The target is a NUDIX hydrolase from Cyanophyceae, or possibly one domain of it.

Target sequence: MYQVAKAFIYQGSHLLLQLRDNNPDIYYPNYWGLFGGEIDPGETAECAIAREIEEELGWQPPDLEFLFLWEGTHPDCLTRIFAAPLTVPIHQLNLTEGQALKLFTLEETMRLPTVPDLHETLPQAVPMIKSPELQLAWKVLSEQRT

Starting design, a 67-residue minibinder: SNYNFNSELSSEELAKILLPIAEEGMKSKNETIRRAAKSIIEAVEAGASREEITRLLKEAEQELLNQ

Co-folded model of the target and the binder:
Amino acid sequence: MYQVAKAFIYQGSHLLLQLRDNNPDIYYPNYWGLFGGEIDPGETAECAIAREIEEELGWQPPDLEFLFLWEGTHPDCLTRIFAAPLTVPIHQLNLTEGQALKLFTLEETMRLPTVPDLHETLPQAVPMIKSPELQLAWKVLSEQRT
Amino acid sequence: SNYNFNSELSSEELAKILLPIAEEGMKSKNETIRRAAKSIIEAVEAGASREEITRLLKEAEQELLNQ
Repeated sequence: MYQVAKAFIYQGSHLLLQLRDNNPDIYYPNYWGLFGGEIDPGETAECAIAREIEEELGWQPPDLEFLFLWEGTHPDCLTRIFAAPLTVPIHQLNLTEGQALKLFTLEETMRLPTVPDLHETLPQAVPMIKSPELQLAWKVLSEQRT
Repeated sequence: SNYNFNSELSSEELAKILLPIAEEGMKSKNETIRRAAKSIIEAVEAGASREEITRLLKEAEQELLNQ
């Protein structure tokens, strides 16, 4: 079972997204995507997403919020979806992979060529960001528990 | 759309999203979850405050932890 952590990073009314390298040897080259990666053995999901964001952006996210589990289309992969506020100006970030960082409104994001984990989770993630009532309701009323 | 991550959902927006979650909870095999879901549906229909909804959810969470 592969376990992955991914994060929606937001600022104001915008999402921070990464343009993936235009490399034919990777999945979804030249598509916009979320930040994150594989959770190491013995590592918590919270530690993994913080580590991945620091590696990818040179920034330690403050208030990581777990939102929900997403199984996607691959039966051996379970993804933990997080959110975090971007608390620094975008120009202070140090992009270590990918072509670009950019802030997009929700409407702009829905028009981009995006990796499936982004566009498939966006409808559920958006209302849950900064809604403690919905986060708690999902935790309590859903049969999907971590 | 003009969604703003810095703005809280209105009570009406919250109710619209919360109600389907609670309706799915009514199908749970867990009696505590079904009871909590029913309480949430009734509270939303009665126009309960965000604080009351949170209180109901926290009570249900505590009951689940005690199982």

The site combines a largely helical stretch of the target, from Val126 to Arg145, with a neighbouring patch formed by Tyr10, Gly12 to Leu15, and Leu106. The binder meets it with an N-terminal loop and three helices. All structures and outcomes here come from computation rather than laboratory measurement. Each round mutates the best design so far, called the parent, and is compared with it.

Q: Leu64, in binder helix 3, rests against target Val140. True or false: Leu64→Gln weakens predicted binding.

A: True, it becomes far weaker, and the parent stays. The variant cannot be placed reliably on the target. Losing a nonpolar contact may contribute, but that alone hardly explains so large a drop.

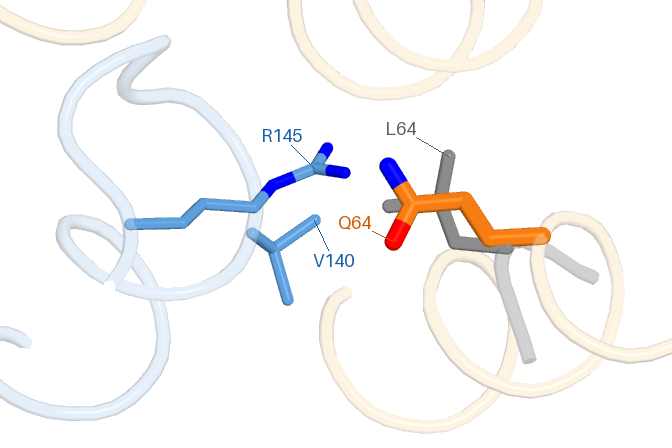
Leu64→Gln overlaid on the parent's pose near target Val140 and Arg145, with the old side chain gray, the new one orange and target residues blue. In every panel, a dashed line is a polar contact in that particular model; the discussion ignores those that don't recur across predictions.

Q: Ala22, in binder helix 1, grazes target Leu141. What happens to binding with Ala22→Phe?

A: Predicted binding decreases, so alanine stays. No dependable bound arrangement emerges, possibly because the ring needs more room than this position offers.

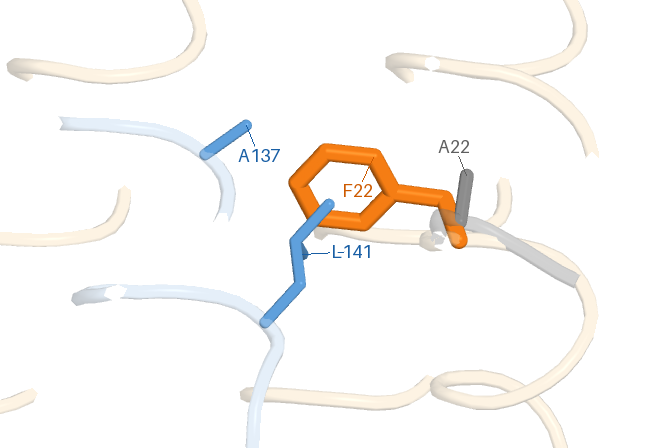
Ala22→Phe overlaid on the parent's pose, with target Ala137 and Leu141.

Q: Tyr3, in the binder's N-terminal loop, lies against target Val126 and hydrogen-bonds to its backbone. Briefly: Tyr3→Ser and predicted binding?

A: It improves, and the variant becomes the parent. Ser3 only brushes target Ser13, while binder Asn2 gains a backbone hydrogen bond to target Lys130. A smaller side chain may let the loop settle more comfortably.

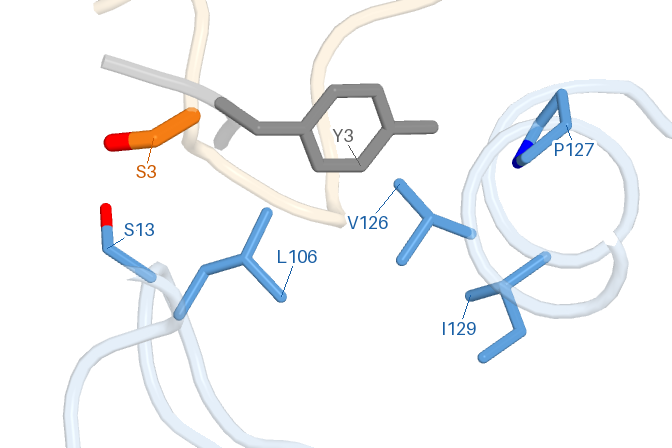
Tyr3→Ser, with target Ser13, Leu106, Val126, Pro127 and Ile129.

Q: Ser7, in the same loop, lightly touches target Lys130. Would Ser7→Glu leave the design binding any differently from the parent?

A: Yes, it is predicted to bind more strongly, and Glu7 is carried forward. Contact with Lys130 remains marginal. Attraction between opposite charges is a plausible reason, although no salt bridge appears.

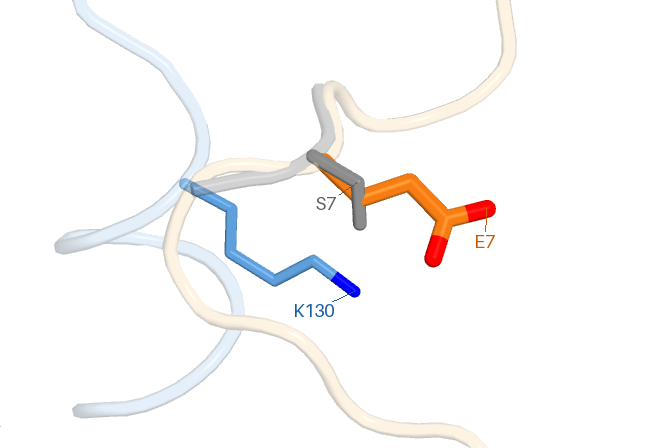
Ser7→Glu, with target Lys130.

Q: Lys58, in binder helix 3, leans on target Leu136. True or false: the Lys58→Arg variant is expected to bind less tightly than the parent.

A: False; predicted binding is roughly equal, and lysine stays. Arginine also reaches Leu136, presumably because both side chains offer a similar hydrocarbon stem.

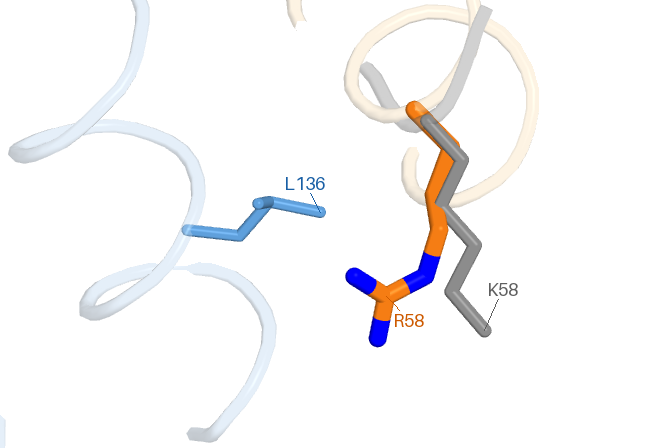
Lys58→Arg, with target Leu136.

Q: Leu57, in binder helix 3, nestles among target Leu136, Ala137, Val140 and Leu141. Is predicted binding better with Leu57→Ala?

A: No, far worse, and the mutation is dropped. Alanine keeps Leu136 and Ala137 but misses Val140 and Leu141, and binder Leu14 loses target Glu133. The short side chain probably leaves a gap in a hydrophobic cluster.

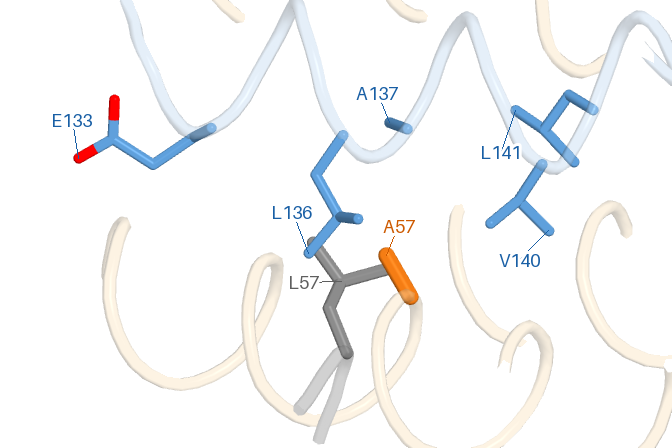
Leu57→Ala, with target Glu133, Leu136, Ala137, Val140 and Leu141.

Q: In the binder's N-terminal loop, Phe5 contacts target Tyr10, Ser13, Leu15, Leu106, Val126 and Ile129, and shares a backbone hydrogen bond with Gly12. Binder Leu9 covers target Pro127, Lys130 and Ser131. True or false: Phe5→Ile/Leu9→Val weakens predicted binding.

A: True, by a wide margin, so neither is kept. Val9 retains leucine's partners, but Ile5 meets only target Ser13, His14 and Leu15, without the backbone bond. Binder Lys58 also loses target Leu136. This suggests a poor fit for β-branched isoleucine, though the two mutations are not tested separately.

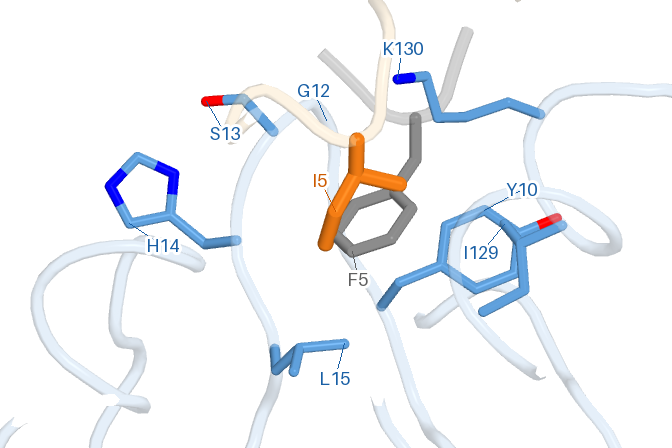
Phe5→Ile, with target Tyr10, Gly12 to Leu15, Ile129 and Lys130.

Q: Leu14, in binder helix 1, sits against target Glu133 and Leu134. If Leu14→His is introduced, what happens to binding?

A: Predicted binding falls sharply, and leucine stays. The modelled complex is too uncertain to read contacts from. A polar ring may be a poor replacement for leucine beside the nonpolar Leu134.

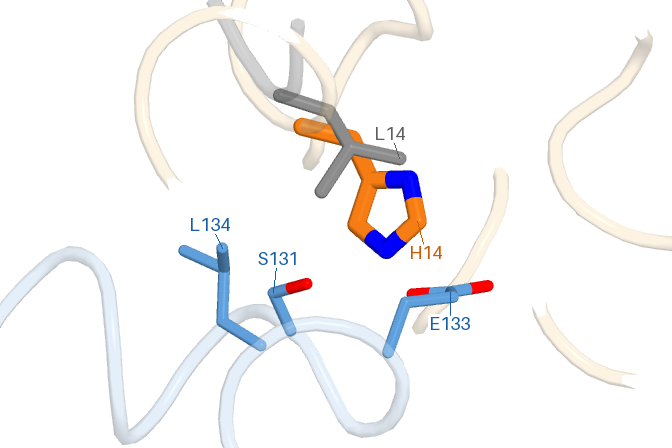
Leu14→His overlaid on the parent's pose, with target Ser131, Glu133 and Leu134.

Q: Binder loop residue Asn4 skims target Gly12, Ser13 and Lys130, while Ile17 in binder helix 1 contacts target Pro127 and Leu134. Briefly: Asn4→Asp/Ile17→His and predicted binding?

A: The pair improves it, and both join the parent. Asp4 settles against Gly12, His17 keeps isoleucine's partners, and binder Glu8 comes near the like-charged target Glu133. These contacts do not clearly explain the gain, and neither mutation can be credited alone.

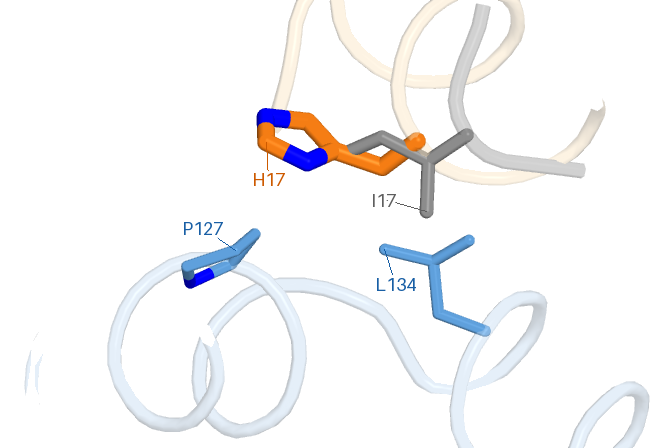
Ile17→His, with target Pro127 and Leu134.

Q: Binder loop residue Glu7 grazes target Lys130, and Arg50 in binder helix 3 lies against target Glu133, forming a salt bridge. Would Glu7→Leu/Arg50→His change binding?

A: No, the prediction is essentially the same, and the parent stands. Leu7 still grazes Lys130, and His50 touches Glu133 without the bridge. That charge pair seems dispensable, unless one mutation offsets the other.

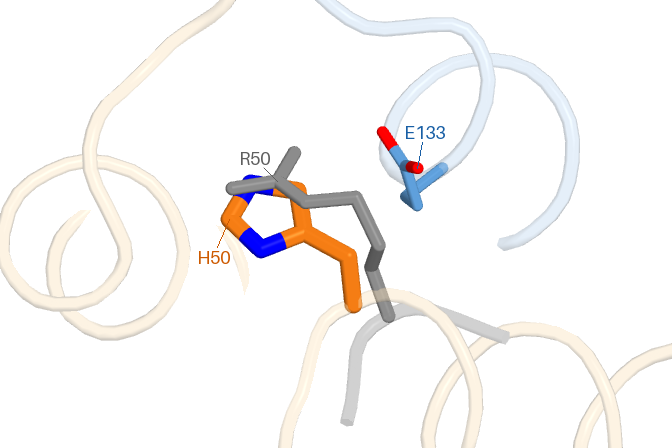
Arg50→His, with target Glu133.

Q: Binder Phe5 occupies the target patch around Tyr10, Leu15, Leu106, Val126 and Ile129. True or false: the Phe5→Gln variant is predicted to bind less tightly than the parent.

A: True, far less tightly, and it is discarded. Gln5 finds no lasting contact, binder Leu9 loses target Lys130, and binder Glu8 is no longer near target Glu133. A polar amide apparently cannot anchor the loop on this largely hydrophobic surface.

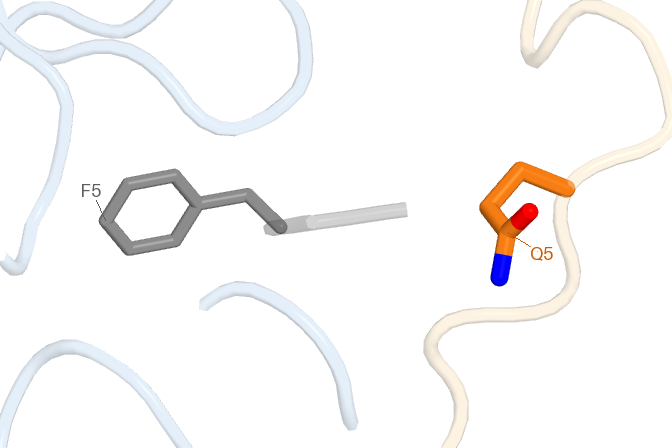
Phe5→Gln, with the parent overlaid on the variant's pose and no target residue near enough to draw.

Q: Binder Phe5 combines that hydrophobic packing with a backbone bond to target Gly12. Is predicted binding better with Phe5→Leu?

A: No, about the same, so phenylalanine remains. Leu5 keeps the bond and contacts target Tyr10, Leu106, Val126 and Lys130, while binder Leu9 gains a backbone hydrogen bond with Lys130. The patch seems to need a suitably shaped hydrophobic group, which does not have to be aromatic.

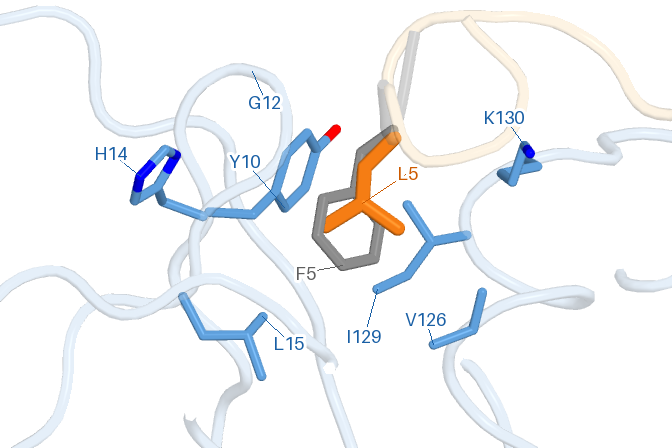
Phe5→Leu, with target Tyr10, Gly12, His14, Leu15, Val126, Ile129 and Lys130.

Q: Binder Glu7 just reaches target Lys130, and Leu18 in binder helix 1 presses on target Leu134. True or false: Glu7→Lys/Leu18→Gln weakens predicted binding.

A: True, it becomes much weaker, and neither is retained. No trustworthy placement on the target is found. Glutamine may spoil the hydrophobic contact and lysine may repel Lys130, but their contributions cannot be separated.

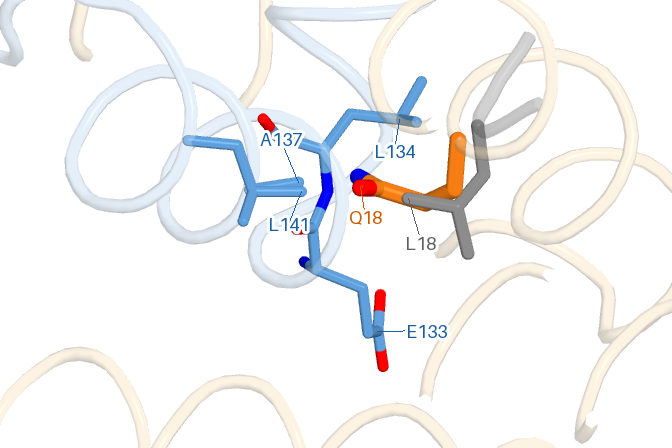
Leu18→Gln overlaid on the parent's pose, with target Glu133, Leu134, Ala137 and Leu141.

Q: Lys29, in the loop after binder helix 1, makes a backbone hydrogen bond to target Glu143. What happens to binding with Lys29→Arg?

A: Predicted binding stays put, as does the parent. Arg29 has no persistent target contact, which suggests that the original bond contributes little.

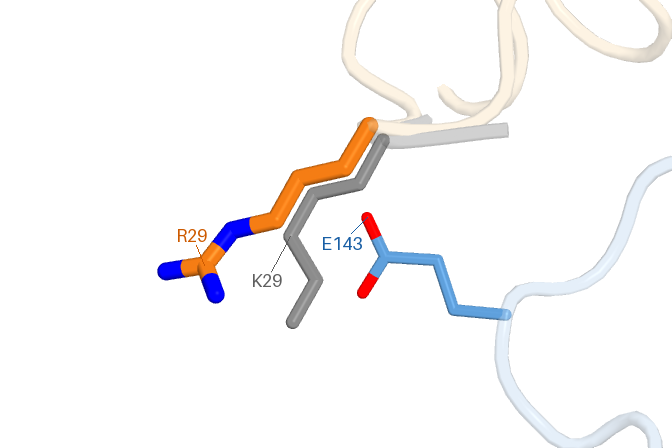
Lys29→Arg, with target Glu143.

Q: Glu61, in binder helix 3, forms a salt bridge with target Lys139 and touches Val140. Briefly: Glu61→Lys and predicted binding?

A: No appreciable effect, so glutamate stays. Lys61 keeps the Val140 contact without the bridge, and binder Lys58 loses target Leu136. The bridge may be worth little because water competes for its charges.

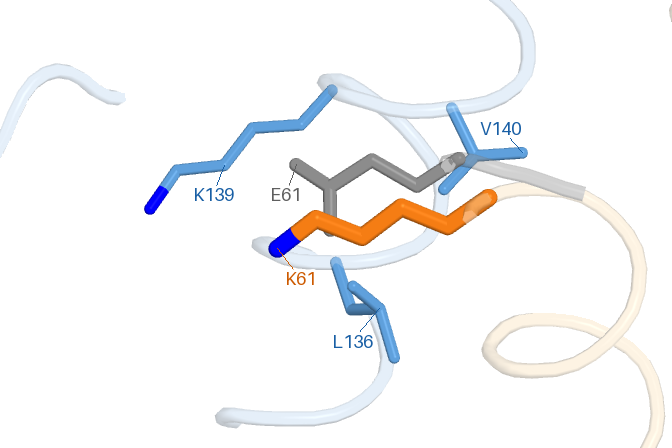
Glu61→Lys, with target Leu136, Lys139 and Val140.

Q: Near the binder's two ends, Asn2 brushes target Ser13, and Leu64 now only skims target Val140 and Arg145. Would Asn2→Asp/Leu64→Lys bind any differently from the parent?

A: No, computed binding is essentially unchanged, and neither is adopted. Asp2 hydrogen-bonds to the backbone of target Glu107, close to its negative side chain. Lys64 lies on target Val140 and hydrogen-bonds to the backbones of Lys139 and Val140. New bonds and charge repulsion may cancel, and in this setting position 64 does not appear to require leucine.

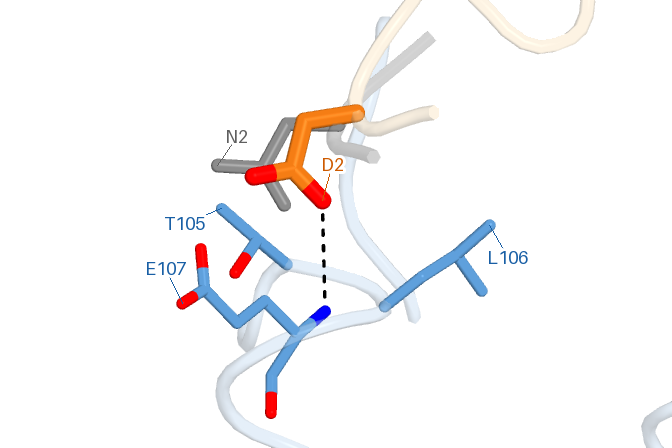
Asn2→Asp, with target Thr105, Leu106 and Glu107.

Q: Binder loop residue Leu9 lies across target Pro127, Lys130 and Ser131. True or false: the Leu9→Tyr variant is expected to bind less tightly than the parent.

A: True, predicted binding is far weaker, and leucine stays. Tyr9 keeps those partners and adds target Leu134, while binder Glu8 leaves the vicinity of target Glu133. The contacts do not explain the loss, though the larger ring might strain the loop.

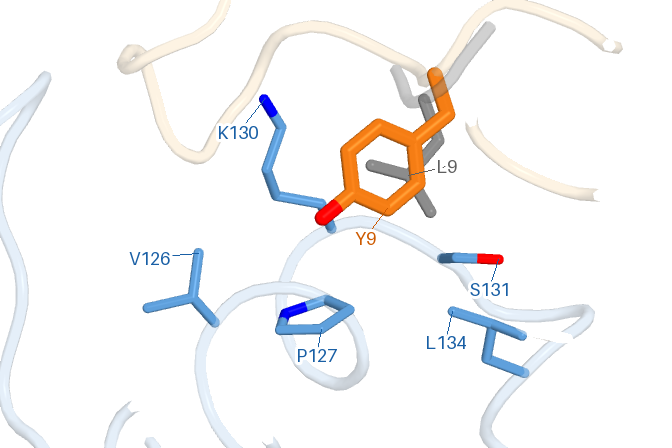
Leu9→Tyr, with target Val126, Pro127, Lys130, Ser131 and Leu134.

Q: Binder Leu57 spans target Leu136, Ala137, Val140 and Leu141 from helix 3. Is predicted binding better with Leu57→Ile?

A: No, about the same, and the parent is kept. Isoleucine reaches all but Leu141, and binder Ser28 loses its hydrogen bond to target Glu143. Unlike alanine, isoleucine probably supplies enough nonpolar bulk to fill the space.

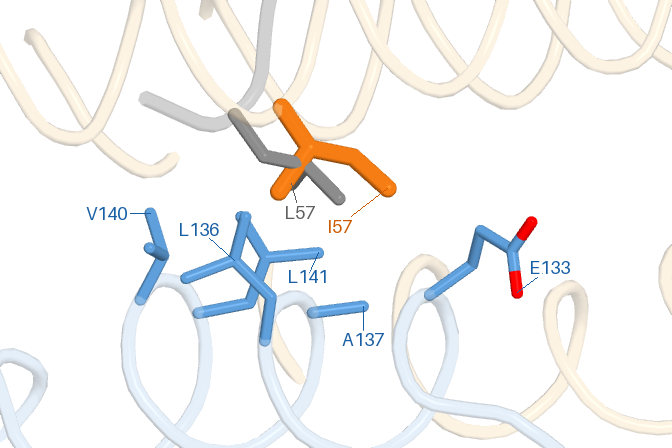
Leu57→Ile, with target Glu133, Leu136, Ala137, Val140 and Leu141.

The best design overall carries Tyr3→Ser/Asn4→Asp/Ser7→Glu/Ile17→His. Its interface is modelled with confidence, and it is predicted to bind far better than the starting design.

Final sequence: SNSDFNEELSSEELAKHLLPIAEEGMKSKNETIRRAAKSIIEAVEAGASREEITRLLKEAEQELLNQ

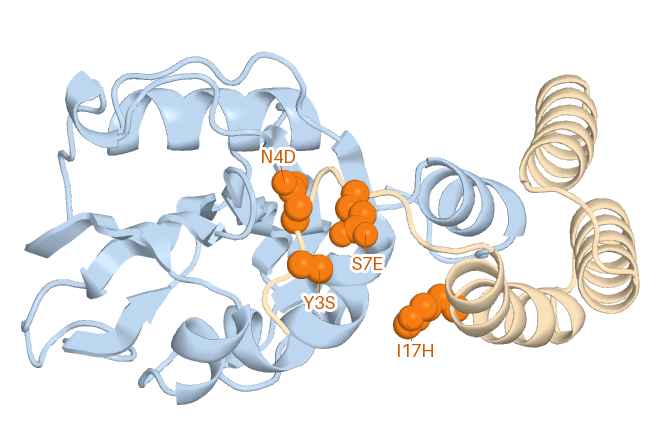
The final complex, with the target pale blue, the binder pale orange and side chains that differ from the start as orange spheres.

Q: What does this target want from a binder?

A: The predictions favor well-fitted hydrophobic side chains at two binder anchors. Position 5 takes phenylalanine or leucine against target Tyr10, Leu106 and Val126, with its backbone bonded to Gly12. Position 57 takes leucine or isoleucine against target Leu136, Ala137 and Val140. Between them, leucine is favored at binder position 9, over target Pro127, and at binder positions 14 and probably 18, beside target Leu134.

Around this core, the predictions favor small residues at binder positions 3 and 22, glutamate over serine at 7, and Asp4 with His17 as a pair. The salt bridges from binder positions 50 and 61 appear to matter little, and arginine serves as well as lysine at 29 and 58.

They argue against polar replacements at binder positions 5 and 14, shrinking 57 to alanine, and large aromatic rings at 9 and 22. Phe5→Ile and Leu18→Gln are suspect too, although each is seen only alongside another mutation. At binder position 64, glutamine is disfavored in the starting design, while lysine is tolerated later together with Asp2.